The target is an MmcQ/YjbR family DNA-binding protein from Vagococcus: MQVLINYGQSLPYAKVYHREDWDVYYFDIFGKMFGLLSPLASQDTTLSLKNTPEQNEEWRELYPDDIIPGFHLNKKHWNTIAIANETITEELLCQLIKISYSLVCQNLKKEQKQLIAKVTEDE

The starting design is an 84-residue minibinder: QLSEEEKEELRRQIRRMIRELKRMLREIRKNGKDEDPEAMDELVYEAIETLAELIGEPIPPYAVYGMDADELEELIEFLEEELQ

Predicted structure:
Amino acid sequence: MQVLINYGQSLPYAKVYHREDWDVYYFDIFGKMFGLLSPLASQDTTLSLKNTPEQNEEWRELYPDDIIPGFHLNKKHWNTIAIANETITEELLCQLIKISYSLVCQNLKKEQKQLIAKVTEDE
Amino acid sequence: QLSEEEKEELRRQIRRMIRELKRMLREIRKNGKDEDPEAMDELVYEAIETLAELIGEPIPPYAVYGMDADELEELIEFLEEELQ
Repeated sequence: MQVLINYGQSLPYAKVYHREDWDVYYFDIFGKMFGLLSPLASQDTTLSLKNTPEQNEEWRELYPDDIIPGFHLNKKHWNTIAIANETITEELLCQLIKISYSLVCQNLKKEQKQLIAKVTEDE
Repeated sequence: QLSEEEKEELRRQIRRMIRELKRMLREIRKNGKDEDPEAMDELVYEAIETLAELIGEPIPPYAVYGMDADELEELIEFLEEELQ
């Protein structure tokens, strides 16, 4: 779980913080959600992420016991992933976090996209 | 616990908010910008909080503030689906 939080925080301009009002870790890019990590230290721990409708469906077909349509989220654009059983590796989860971040970034204002592109190019 | 009358009143409130959100979405798509972002943000939060009261579970918002047209459309679809 801490690996996922650390990875999300490593993305340009991303912030990951606990929201007490909803008891989740909120993955934030310029005020927009790109991930939700639900409560800690339980077998029901989930990670909700954005992907394309087609990719979300493919992931649910590959992991039908672990990936469901977004819980309390748009079911075409979000999946909810059970992470406590470790069936889905942290490496794969980080890849999915990056995809969600990238998709949400596509909807940012032009100035915000330019800030992100500048940091990425300076590497 | 909510009575069935209380639940139906909340559903009516959410349907009214969905209609207004759809109106805002049409204006954003027509004009290319949100004419009253603060009013939209307030309505979005009100809709999510009303739905959370109806279902008895907290629902984090899709955005803290400043939804764009695609995000607003996603939220409207979610609200409609939860009322079915």

The site spans target strands bearing Tyr26, Lys32, Met33, Lys50 and Trp78, loops around Trp22, Gly31 and His72, and a helix bearing Asn107. The binder meets it with a proline-rich loop and its third helix. All structures and outcomes here are computed, not measured, with each effect coming from a comparison of predicted interfaces. Mutations always refer to the binder, and each design is compared with the current lead, initially the starting design.

## Histidine in the loop

Binder Pro58 rests against the target's Trp22, and Glu81 against its Lys75. Does Pro58His/Glu81Gln improve recognition of the target?

No, predicted recognition worsens. The model cannot place this binder reliably, so neither mutation can be singled out.

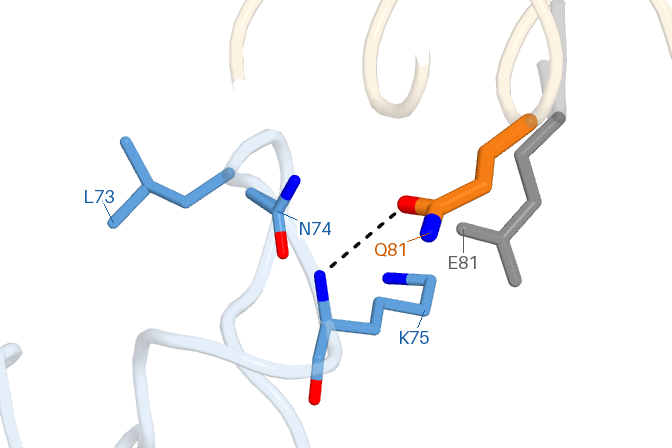
Glu81Gln near target Leu73, Asn74 and Lys75, with the old side chain gray, the new one orange and target residues blue. Here and below, any dashes link polar atoms that lie close in one sampled model; the discussion ignores those that don't recur across predictions.

## Proline at 64

Binder Val64 touches target Tyr26 and shares a backbone hydrogen bond with Gly31, while Glu71 forms a salt bridge with target Lys32. Does Val64Pro/Glu71Gln make a better binder?

No, a worse one is predicted, with no dependable pose. Proline lacks a backbone NH, so it may disrupt the pairing with Gly31.

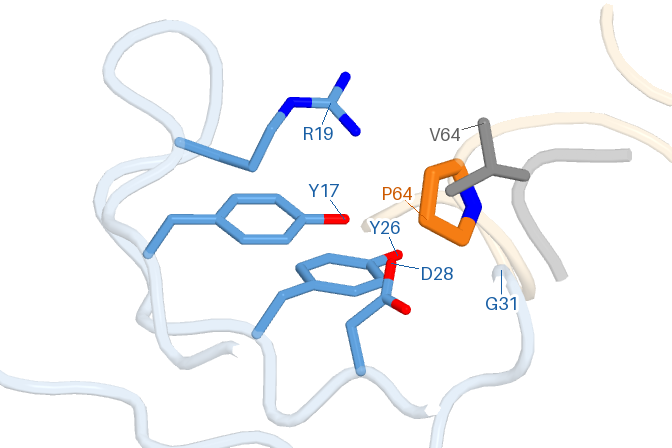
Val64Pro with target Tyr26, Asp28 and Gly31.

## A longer acid at 70

Binder Ile55 only grazes the target's His72, as Asp70 does its Asn107. Is binding lost with Ile55Val/Asp70Glu?

No, predicted binding is preserved, and the current lead stands. Val55 still brushes His72, while Glu70 reaches target Lys50 for a salt bridge and hydrogen-bonds to Asn107. These new contacts bring no evident net gain.

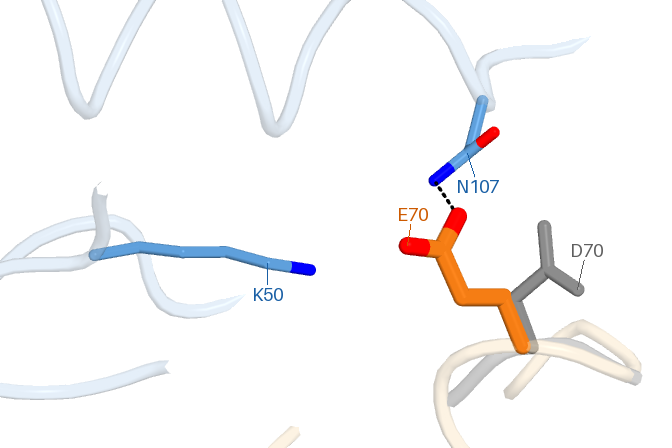
Asp70Glu with target Lys50 and Asn107.

## Two positive charges

Binder Tyr65 skims target Gly31 and Lys32. Glu74 forms a salt bridge with target Lys50 and contacts Asn74 and His77. Does Tyr65Arg/Glu74Lys make the association less stable?

Yes, much less stable in the model, which finds no convincing arrangement. Both mutations put positive charge near target lysines, so repulsion is a likely cause.

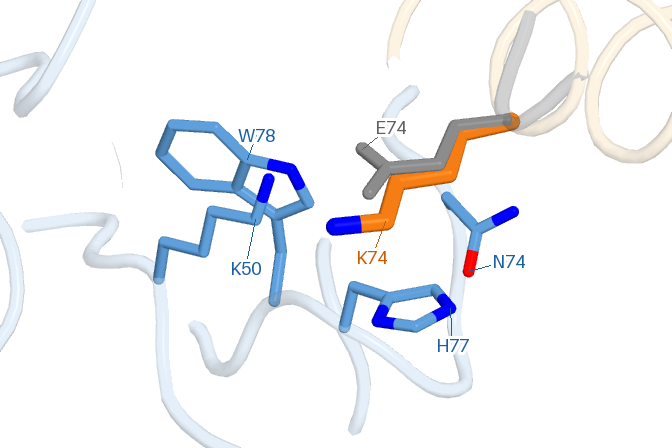
Glu74Lys laid onto the earlier design's pose, with target Lys50, Asn74, His77 and Trp78.

## Polar residues in the loop

Pro58Asp/Val64Thr replaces the binder side chains lying against target Trp22 and Tyr26. Does recognition improve?

No, predicted recognition is about the same, and neither mutation is kept. Asp58 still touches Trp22. Thr64 gives up the Tyr26 contact but retains the backbone bond to Gly31, suggesting that the backbone matters more here than the side chain.

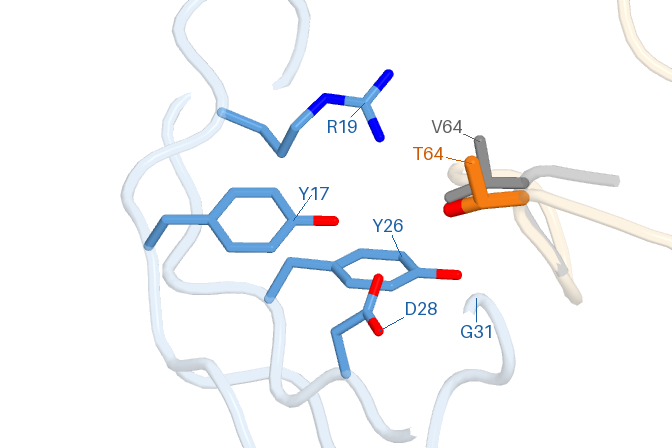
Val64Thr with target Tyr26, Asp28 and Gly31.

## Beside the target's His72

Binder Glu57 hydrogen-bonds to target His72, which Ile55 just reaches. Does Ile55Leu/Glu57Ile make a better binder?

No, the prediction is far worse, and the binder's position is uncertain. Isoleucine's side chain cannot hydrogen-bond to His72, which may explain the drop.

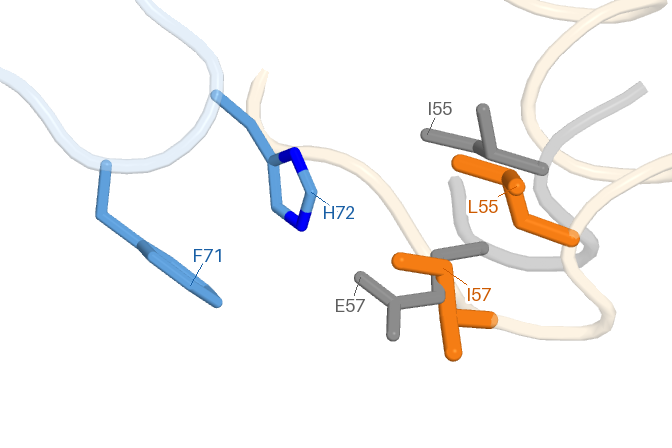
Glu57Ile and Ile55Leu with target Phe71 and His72.

## Threonine at 71

Ile55Leu/Glu71Thr changes the binder's glancing contact with target His72 and removes Glu71's salt bridge to target Lys32. Is binding lost?

No, predicted binding improves, and this becomes the current lead. Leu55 remains marginal and Thr71 merely brushes target Asn107, but binder Asp68 now pairs with Lys32. That lysine may be better served from the loop, though either mutation could be responsible. Leu55 is evidently tolerable, which points to Ile57 in the previous design.

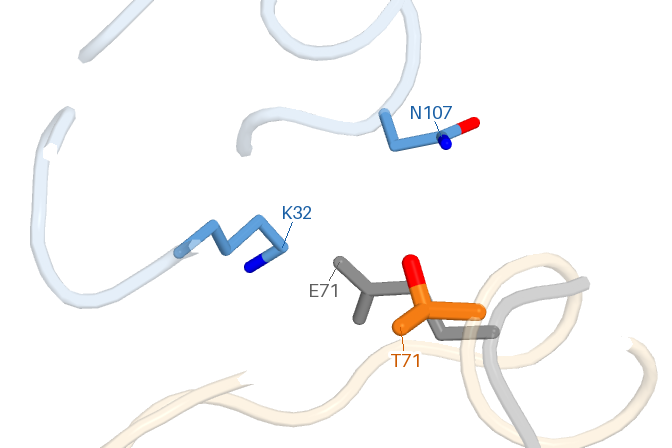
Glu71Thr with target Lys32 and Asn107.

## Larger side chains at 57 and 61

Binder Glu57 bonds to target His72. Pro61 sits against target Trp22, and its backbone hydrogen-bonds to Tyr26. Does Glu57Tyr/Pro61Ile destabilize the association?

Yes, the predicted association is far less stable, with no trustworthy pose. Losing proline may loosen the loop, and replacing Glu57 may again cost the His72 bond.

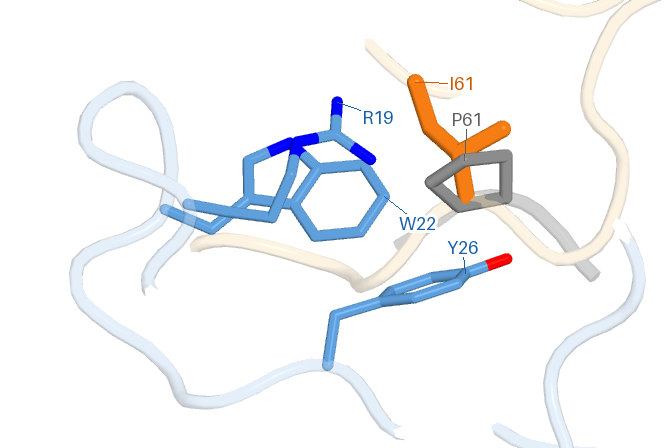
Pro61Ile with target Arg19, Trp22 and Tyr26.

## The middle of the loop

Binder Tyr62 nestles among target Leu73, Asn74 and Trp78, hydrogen-bonding to the backbones of Met33 and Asn74. Ala63 touches target Lys32. Does Tyr62Trp/Ala63Pro improve recognition?

No, predicted recognition worsens sharply, and no clear binding mode emerges. Tryptophan is bulkier and lacks tyrosine's hydroxyl, while proline restricts the backbone, so either could spoil the fit.

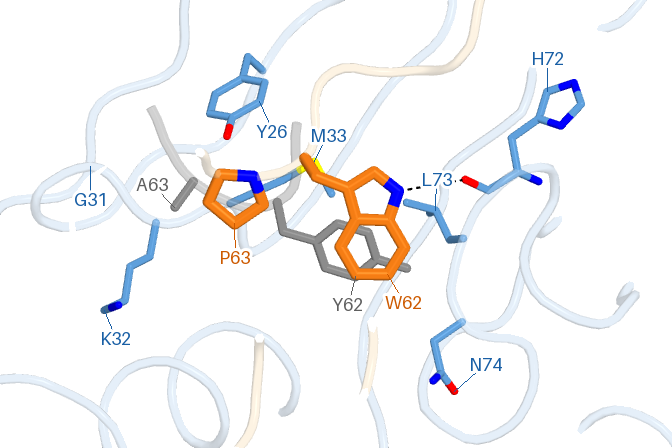
Tyr62Trp and Ala63Pro with target Tyr26, Lys32, Met33, Leu73 and Asn74.

## Glutamine at 71

Glu5, in the binder's first helix, has no consistent target contact, and Thr71 only skims target Asn107. Does Glu5Ala/Thr71Gln make a better binder?

Yes, a much better one is predicted, and both mutations join the current lead. Gln71 lies against target Lys32 and hydrogen-bonds to it. Elsewhere, binder Val64 gains contact with target Trp22, and Asp70 and Glu74 gain hydrogen bonds to target Asn107 and Trp78, respectively.

Glutamine plausibly restores reach without crowding another negative charge beside Asp68. Ala5 stays off the interface, though an indirect contribution remains possible. Gln71's earlier poor showing may have been due to its partner, Pro64.

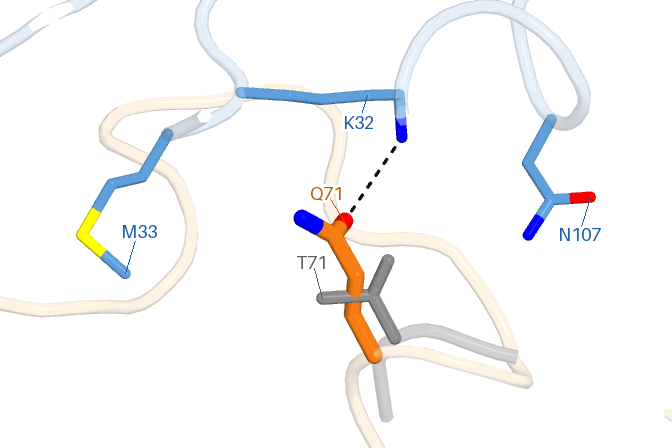
Thr71Gln with target Lys32, Met33 and Asn107.

## Tyrosines at 60 and 77

Binder Pro60 fits against target Trp22, Val24 and Leu36, while Glu77 hydrogen-bonds to target Asn74. Is binding lost with Pro60Tyr/Glu77Tyr?

Yes, predicted binding declines steeply, leaving no reliable pose. Tyrosine may not fit where the compact proline sits, and the Asn74 bond may suffer too.

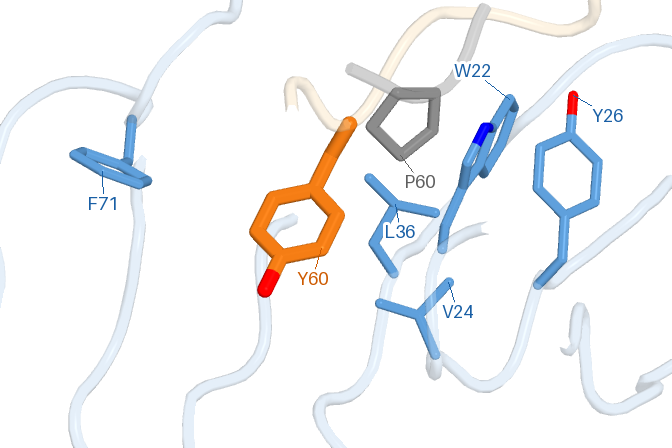
Pro60Tyr with target Trp22, Val24, Tyr26, Leu36 and Phe71.

## Glutamate at 71

Binder Pro58 leans on target Trp22, and Gln71 bonds to target Lys32. Does Pro58Val/Gln71Glu make the association less stable?

Yes, far less stable by prediction, with the placement unresolved. Position 58 has tolerated aspartate, and both gains so far came with a neutral residue at 71. That casts suspicion on the restored charge, although valine could also be at fault.

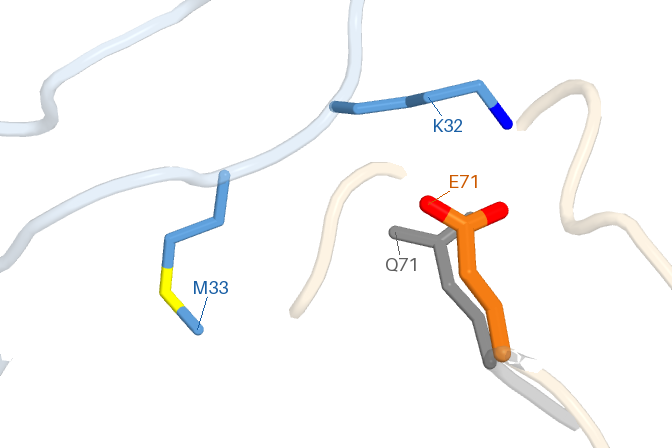
Gln71Glu laid onto the earlier design's pose, with target Lys32 and Met33.

## Lysine at 74, methionine at 82

Binder Glu74 now engages target Lys50, Asn74, His77 and Trp78, whereas Glu82 hardly reaches target Lys75. Does Glu74Lys/Glu82Met improve recognition?

No, computed recognition is much worse, and the model settles on no credible pose. Lys74 has now fared badly with two different partners, consistent with repulsion from Lys50.

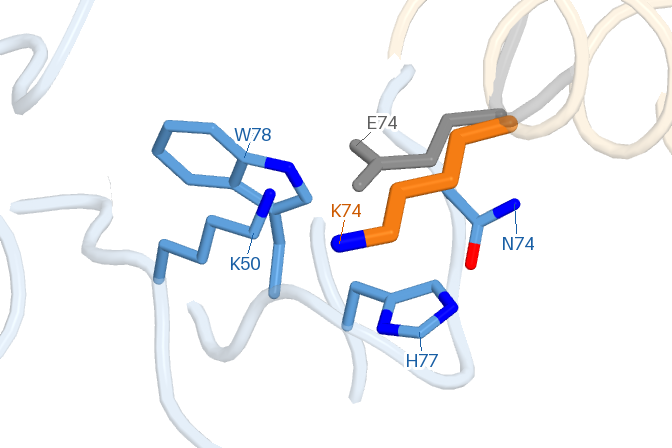
Glu74Lys laid onto the earlier design's pose, with target Lys50, Asn74, His77 and Trp78.

## A hydroxyl at 78

Binder Phe78 lies against target His72 and Leu73, and Leu51 in the second helix makes no lasting target contact. Does Leu51Val/Phe78Tyr make a better binder?

Yes, the model says it does, and this becomes the current lead. Tyr78 keeps the same neighbors, Val51 stays off the interface, and binder Glu77 gains a salt bridge to target Lys76. A small adjustment of the helices could be responsible, but the contacts do not reveal which mutation helps.

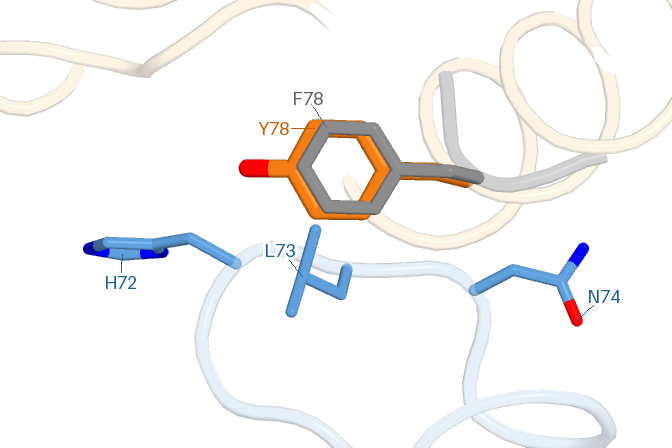
Phe78Tyr with target His72, Leu73 and Asn74.

## Isoleucine at 60

Binder Pro60 sits against target Trp22, Val24 and Leu36, and Glu81 is only lightly in touch with target Lys75. Is binding lost with Pro60Ile/Glu81Gln?

Yes, predicted binding falls heavily, and the pose is doubtful. Together with the tyrosine result, this suggests that the patch needs proline's shape as well as a nonpolar surface, though Gln81 may share the blame.

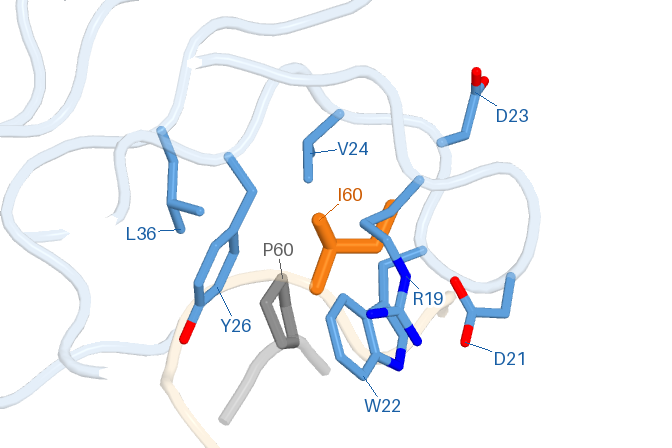
Pro60Ile laid onto the earlier design's pose, with target Trp22, Val24, Tyr26 and Leu36.

## Asparagine at 63

Binder Ala63 touches target Lys32, and Glu81 grazes target Lys75. Does Ala63Asn/Glu81Gln destabilize the association?

Yes, the modelled association is far less stable. Asn63 hydrogen-bonds to target Tyr26 and the Gly31 backbone, and Gln81 to the Lys75 backbone. However, binder Pro61 loses its bond to Tyr26, and Tyr62 loses both its backbone pairing with target Met33 and its contact with Trp78. The new bonds appear to come at the expense of the loop's seating.

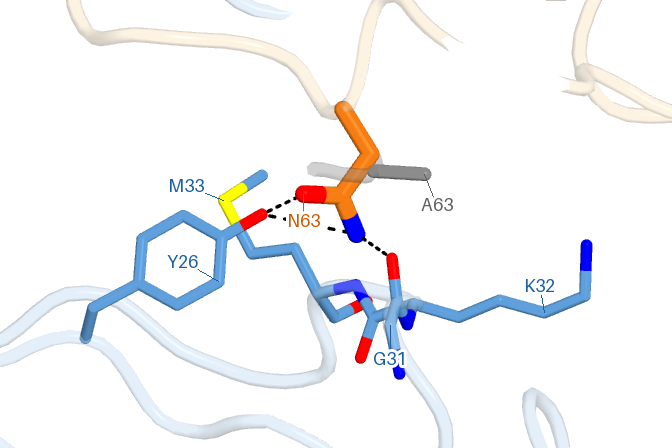
Ala63Asn with target Tyr26, Gly31, Lys32 and Met33.

## Glycine at 61, aspartate at 74

Pro61Gly/Glu74Asp removes a binder ring resting on target Trp22 and shortens the acid paired with target Lys50. Does recognition improve?

No, predicted recognition drops greatly, and the binder cannot be placed with confidence. Glycine may leave the loop too flexible, and aspartate may fall short of Lys50.

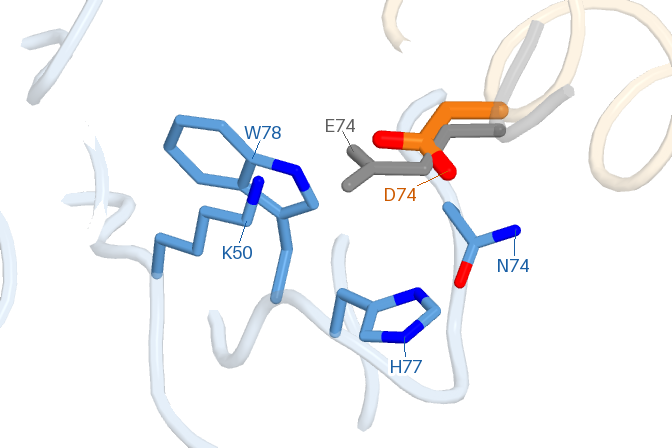
Glu74Asp with target Lys50, Asn74, His77 and Trp78.

## Aspartate at 74, glutamine at 81

Glu74Asp/Glu81Gln alters the binder's link to target Lys50 and its faint contact with target Lys75. Does it make a better binder?

No, a far worse one is predicted. Asp74 hydrogen-bonds to target Asn74 and Trp78 but misses Lys50 and His77, and Gln81 bonds to Asn74 and the Lys75 backbone. Binder Glu77 also loses its salt bridge to target Lys76. The added hydrogen bonds apparently cannot replace the charge pairs. Gln81 appears only in designs that rank lower, but never alone.

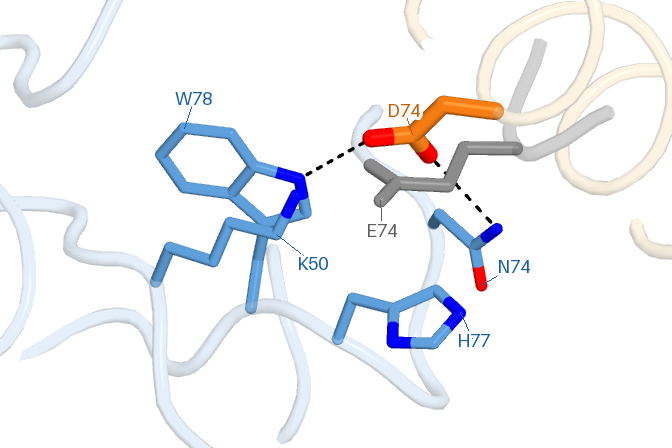
Glu74Asp with target Lys50, Asn74, His77 and Trp78.

## What this target wants

The best design is the lead established by Leu51Val/Phe78Tyr, carrying Glu5Ala/Leu51Val/Ile55Leu/Glu71Gln/Phe78Tyr relative to the start. It is predicted to bind far better than the starting design, with a confidently modelled interface.

Its sequence is: QLSEAEKEELRRQIRRMIRELKRMLREIRKNGKDEDPEAMDELVYEAIETVAELLGEPIPPYAVYGMDADQLEELIEYLEEELQ

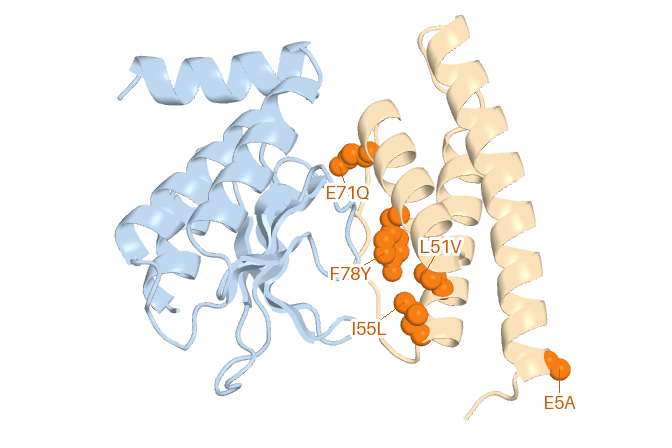
The whole final complex, with the target pale blue, the binder pale orange and side chains that differ from the start as orange spheres.

Every design changes two residues, so individual preferences are inferences. In the binder's loop, the predictions favor compact, rigid prolines at 60 and 61 against target Trp22, tyrosine at 62 against Met33, Leu73 and Trp78, and a small alanine at 63. They also favor Glu57 bonded to target His72 and a backbone at 64 that can pair with Gly31. The side chains at 55, 58, 64 and 70 allow some variation.

From the third helix, the predictions favor neutral glutamine at 71, sharing target Lys32 with the loop's Asp68, and glutamate at 74, long enough to reach Lys50. An aromatic ring at 78 covers target His72 and Leu73, and glutamates at 77 and 81 suit the neighborhood of Lys75 and Lys76.

They disfavor positive charge or a shorter acid at 74, added bulk at 60 to 63, new prolines at 63 or 64, and extra hydrogen bonds that displace the loop's backbone pairing or the helix's salt bridges.